Researcher: The target is the mini-circle protein from Arsenicicoccus: MYAPTTDPEVHMLAGYADSQVDALRASAADLTDDQARQRPARSELCLGGLLRHVTYVLRQHAEGGRSGEIDEAGYHAFMDSFAFDERHTLAEVLAELDHWRAACRERTLRSDPDEESLQPPAPWDGLPAMMGTRRYEMLHLVEELARHAGHADILREQLDGRLVPDLEARAAGREVWDPAAS

The starting minibinder is: MSEEERAREELRKMSLDELLKLVRAVAEGDEEEANKLIPGIDTFSSAFFKVLMEVGPERLKRIFF

Modeller: All the structures and binding effects discussed here are computed predictions, and none has been measured.

Researcher: What does F64W, near the end of the binder's helix 4, do?

Modeller: That design is predicted to bind more weakly. Binder F64 rests against two target aromatics, F82 and W124, whereas the tryptophan version cannot be placed reliably on the target. Tryptophan is aromatic too, so the difficulty may be the size or shape of its double ring. The starting design remains the parent sequence, on which further substitutions are made.

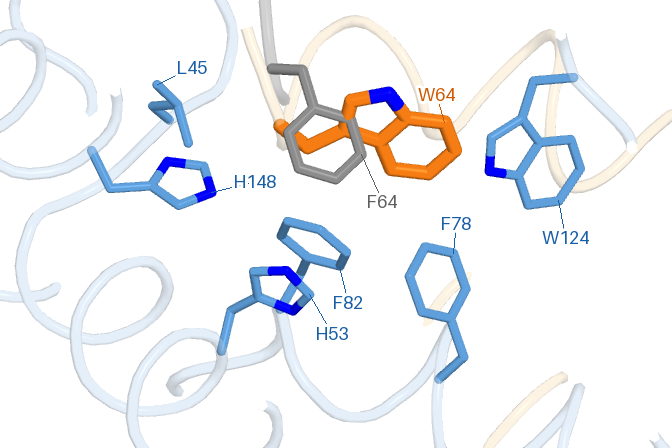
Binder F64W is shown near target F78, F82 and W124, with the old side chain gray, the new one orange and target residues blue. The close-ups each come from a single predicted structure, whose polar contacts are dashed; the text follows the consensus of the predictions, so the two can differ.

Researcher: And V23W, in helix 2?

Modeller: The modelled interaction gets weaker. Binder V23 lies against H76 and M79 on a target helix, and with tryptophan no dependable binding arrangement emerges. A space that holds valine probably has too little room for an indole ring. Valine stays.

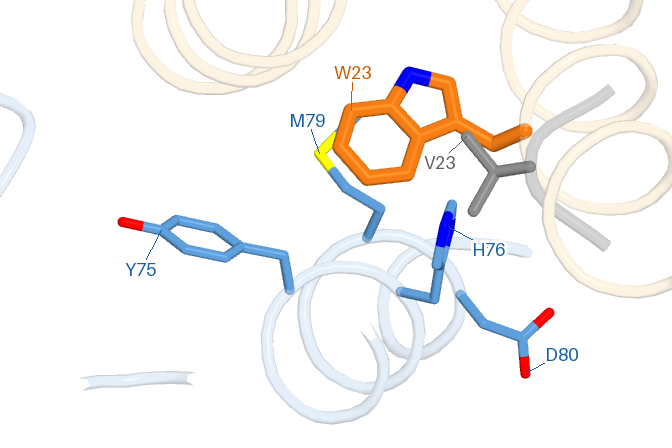
Binder V23W is drawn with target Y75, H76, M79 and D80.

Researcher: How does I63F fare in helix 4?

Modeller: It is predicted to be neutral. Isoleucine and phenylalanine both touch target L45 and F82. Either hydrophobic side chain seems able to cover this patch, and the larger one finds no new partner. The parent sequence keeps I63.

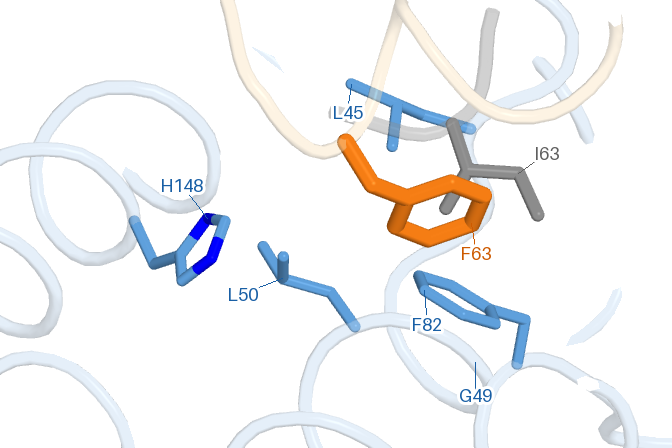
Binder I63F appears beside target L45, F82 and H148, with the old binder overlaid on the new pose.

Researcher: What about V23I/R62I, which changes helices 2 and 4 together?

Modeller: It comes out far behind in the prediction. In the parent sequence, V23 meets target H76 and M79, while binder R62 only grazes target S43 and E44. The pair enlarges one side chain and removes a charge from the other, but the resulting complex is too uncertain to interpret. Neither substitution can be blamed alone, and both are dropped.

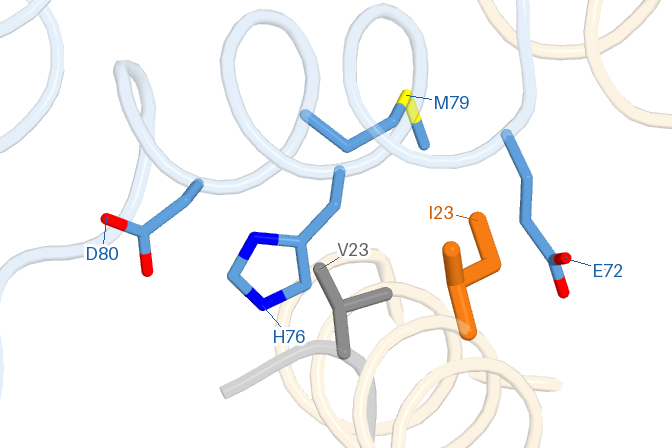
The binder's V23I substitution is shown among target E72, H76, M79 and D80.

Researcher: What happens with D17W/F49R, in the same two helices?

Modeller: The pair is predicted to be harmful. Binder D17 forms a salt bridge with target R39, and binder F49 leans on target E72 and Y75. The new design has no trustworthy placement. Losing the charge pair, the aromatic packing or both could be responsible, and the parent sequence is unchanged.

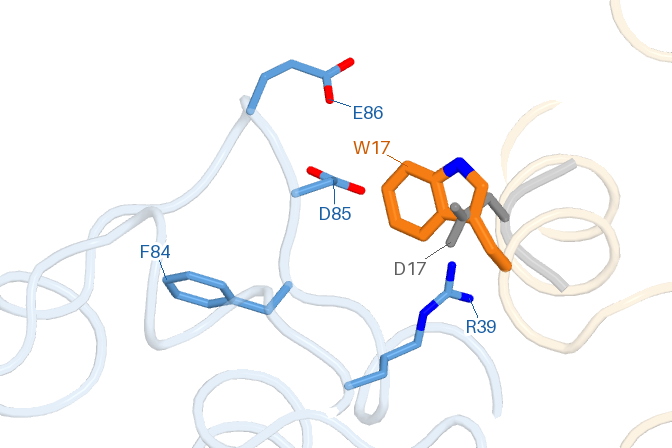
The binder's D17W substitution is pictured with target R39, F84, D85 and E86.

Researcher: And L16R, in helix 2?

Modeller: It is predicted to bind much more weakly. Binder L16 sits against target E44, so arginine might seem to offer a salt bridge, yet no convincing complex results. Target R39 is also nearby and might repel it, or the site may need leucine's compact nonpolar shape. L16 is retained.

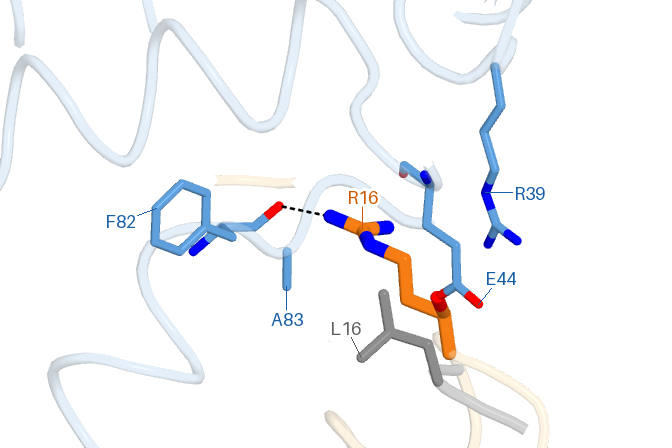
Binder L16R is shown with target R39, E44, F82 and A83.

Researcher: Back in helix 4, what does F64E do?

Modeller: The modelled interaction gets much weaker. The ring that met target F82 and W124 is gone, and the binder's position becomes uncertain. Burying a carboxylate among aromatic side chains is generally costly. Together with F64W, this suggests a hydrophobic site suited to phenylalanine, which stays.

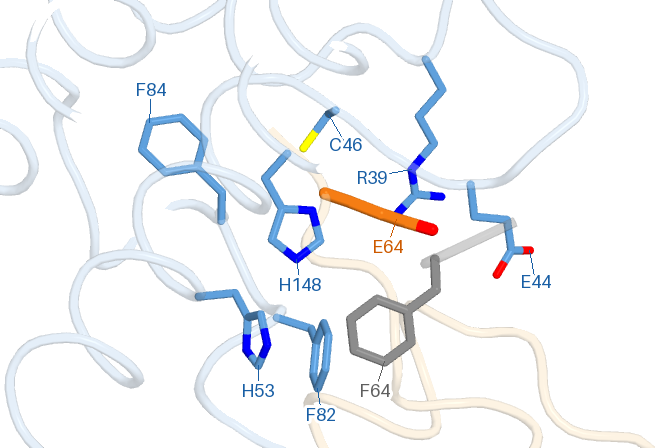
Binder F64E is overlaid on the earlier design's pose, near target E44, H53, F82 and H148.

Researcher: How about F49K/P57V, both in helix 4?

Modeller: That design comes out about level in the prediction. Binder F49 lay against target E72 and Y75, but lysine only brushes E72. Meanwhile, valine keeps proline's contact with target W124 and adds Y75, F78 and M79.

The binder also shifts. Its K61 now touches target W124 and forms a salt bridge with target D125, its I63 trades target L45 and F82 for S43, and its F64 leaves target W124. Gains and losses may cancel, and neither substitution is carried forward.

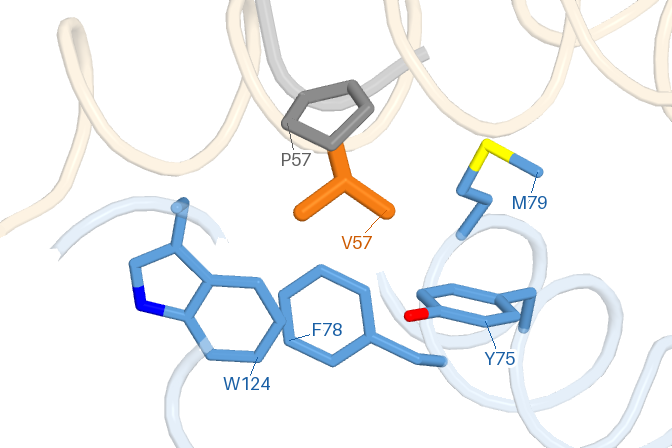
The binder's P57V substitution is drawn with target Y75, F78, M79 and W124.

Researcher: What does P57F do by itself?

Modeller: It is predicted to bind more tightly. Proline reached only target W124, while phenylalanine also meets target Y75, F78 and P123. Elsewhere, binder V23 gains a contact with target Y75. The ring probably fills an aromatic hollow that proline left mostly empty. This design becomes the parent sequence.

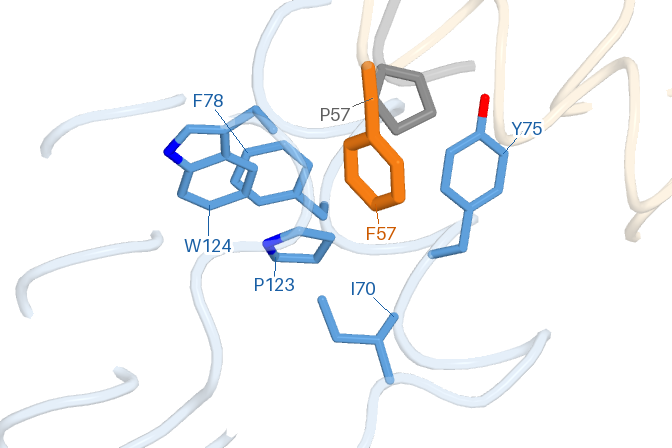
Binder P57F is shown among target I70, Y75, F78, P123 and W124.

Researcher: On that background, what about L16N in helix 2?

Modeller: It is predicted to be deleterious. Leucine rests against target E44 and hydrogen-bonds to it through the backbone. Asparagine also touches and hydrogen-bonds to E44, but binder L20 loses its contact with target F82. Since arginine also fared poorly, a nonpolar side chain here may help seat the helix. L16 stays.

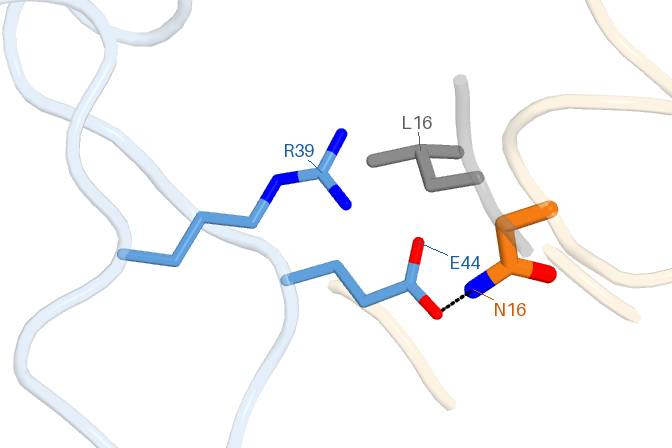
Binder L16N appears next to target R39 and E44.

Researcher: And V23N, further along that helix?

Modeller: The modelled interaction gets stronger. Valine simply touched target Y75, H76 and M79. Asparagine stays against H76 and hydrogen-bonds to both its side chain and its backbone. A small amide can donate and accept hydrogen bonds, so it appears to satisfy polar groups that valine could not. V23N joins P57F in the parent sequence.

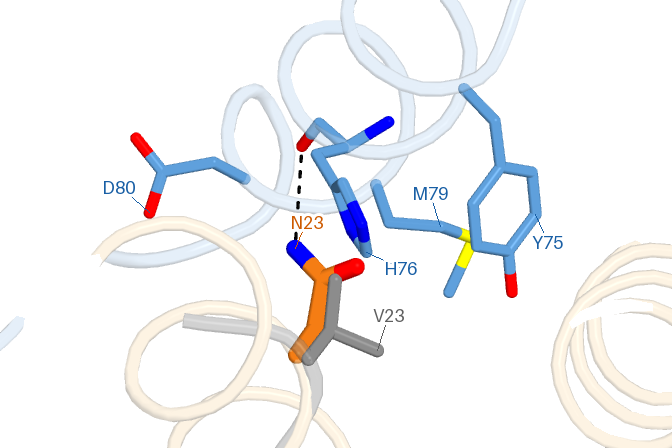
Binder V23N is pictured with target Y75, H76, M79 and D80.

Researcher: What is the effect of R62E/F65R, in helix 4 and the tail after it?

Modeller: The pair comes out ahead in the prediction. Binder R62 only skimmed target R42, S43 and E44, and glutamate makes no lasting contact. Binder F65 lightly touched target S43 and R147, whereas arginine forms a salt bridge with target D125. Binder I63 also exchanges target F82 for S43. The new bridge or the charge reversal near target R42 could contribute, but this design cannot separate them. Both substitutions enter the parent sequence.

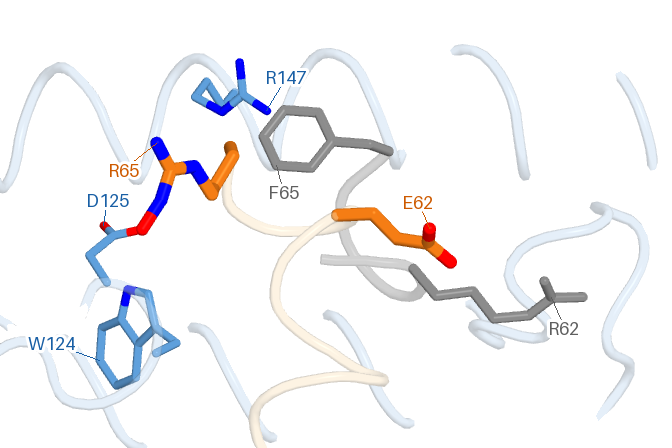
Binder R62E/F65R is shown with target W124, D125 and R147, the old binder overlaid on the new pose.

Researcher: How does N23H fare in helix 2?

Modeller: It is predicted to be strongly deleterious. Histidine hydrogen-bonds to target Y75 and touches Y75 and M79, but gives up asparagine's bonds to target H76. Binder L52 also loses target Y75, and binder I63 moves from target S43 to L45. A hydrogen bond to a different partner apparently cannot replace those to H76, so N23 is kept.

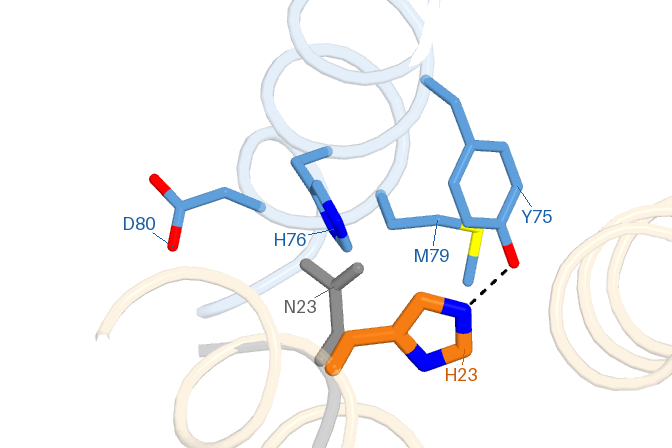
Binder N23H is drawn beside target Y75, H76, M79 and D80.

Researcher: And N23T?

Modeller: That design is predicted to bind far more weakly. Threonine touches target Y75, H76 and M79, much as valine did, without hydrogen-bonding to H76. Binder V26 loses its contact with that histidine too. Polarity alone seems insufficient, and the reach and geometry of the amide probably matter. The parent sequence keeps asparagine.

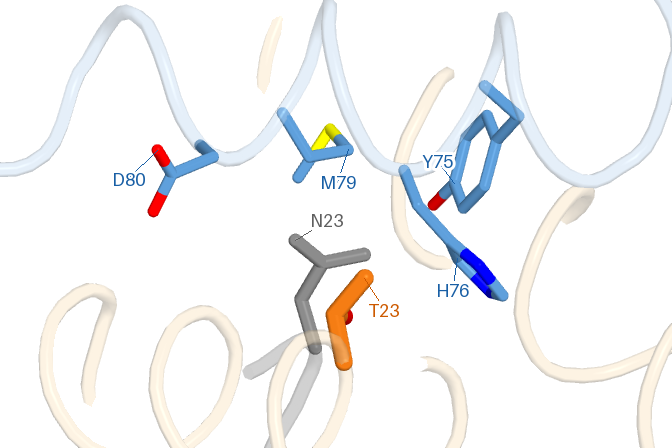
Binder N23T is shown against target Y75, H76, M79 and D80.

Researcher: What does I63T do in helix 4?

Modeller: It is predicted to be harmless, with no clear gain. Isoleucine now lies against target S43, while threonine meets target L45 and F82 instead, and binder F64 loses target H148. Like I63F, this suggests a tolerant position whose partners can change at little cost. I63 remains.

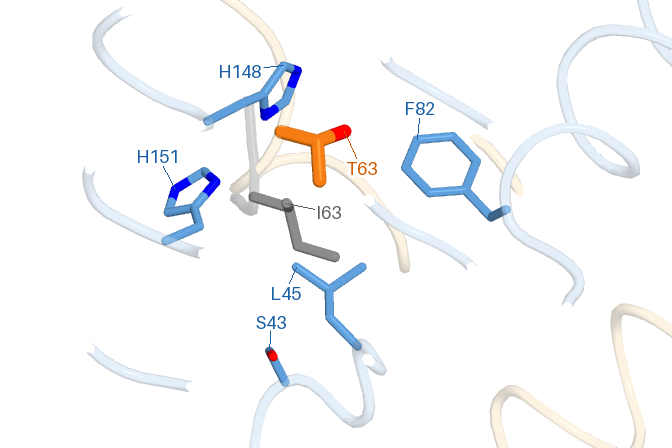
Binder I63T appears with target S43, L45, F82 and H148.

Researcher: What about D17Y in helix 2?

Modeller: The modelled interaction is about as strong as before. The salt bridge to target R39 disappears, but tyrosine lies against target R39 and E44 and makes a backbone hydrogen bond to E44. Binder S15 gains a hydrogen bond to that glutamate as binder L16 loses its own, and binder F57 reaches target I70. These contacts plausibly offset the lost charge pair. The parent sequence retains D17.

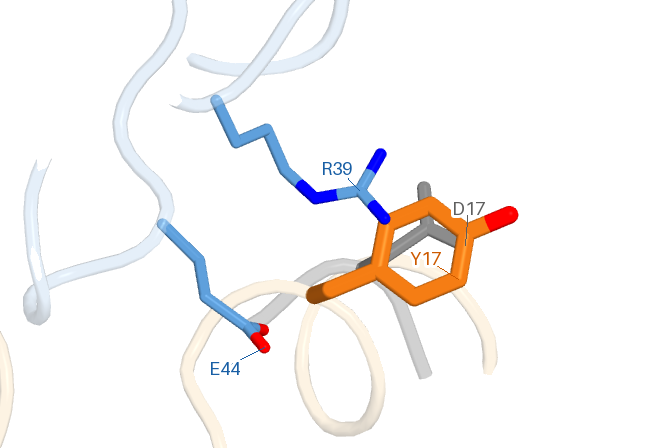
Binder D17Y is pictured beside target R39 and E44.

Researcher: And R65W, at the binder's C-terminus?

Modeller: It is predicted to be neutral. Tryptophan gives up the salt bridge with target D125 and only grazes target W124 and R147. The bridge therefore seems dispensable. The earlier gain from R62E/F65R may owe something to R62E or to removing phenylalanine, but the contacts do not settle it. R65 stays.

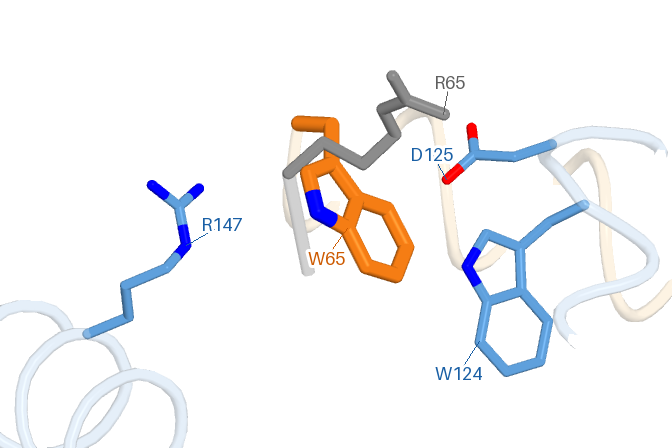
Binder R65W is drawn with target W124, D125 and R147.

Researcher: Which design is best overall?

Modeller: The one carrying V23N/P57F/R62E/F65R, which is predicted to bind far more tightly than the start and has a confidently modelled interface. Its sequence is: MSEEERAREELRKMSLDELLKLNRAVAEGDEEEANKLIPGIDTFSSAFFKVLMEVGFERLKEIFR

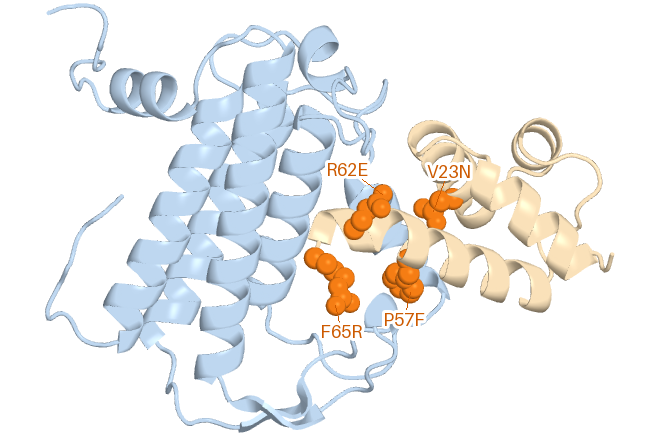
The whole final complex is shown with the target pale blue, the binder pale orange and the side chains of V23N/P57F/R62E/F65R as orange spheres.

Researcher: What does this target want from a binder?

Modeller: The predictions favor hydrophobic packing from binder helices 2 and 4 onto target Y75, F78, M79, F82 and W124. Phenylalanine suits binder positions 57 and 64, and leucine suits position 16, beside target E44. Binder L20, F49, L52, M53 and L60 add to that packing, though none was changed alone. Within this surface, the predictions favor asparagine at binder position 23, hydrogen-bonded to the side chain and backbone of target H76.

Binder positions 17, 63 and 65 tolerate the single substitutions tried, even those that remove a salt bridge, and R62E/F65R is favored as a pair. The predictions argue against tryptophan or glutamate at 64, arginine or asparagine at 16, and tryptophan, histidine or threonine at 23.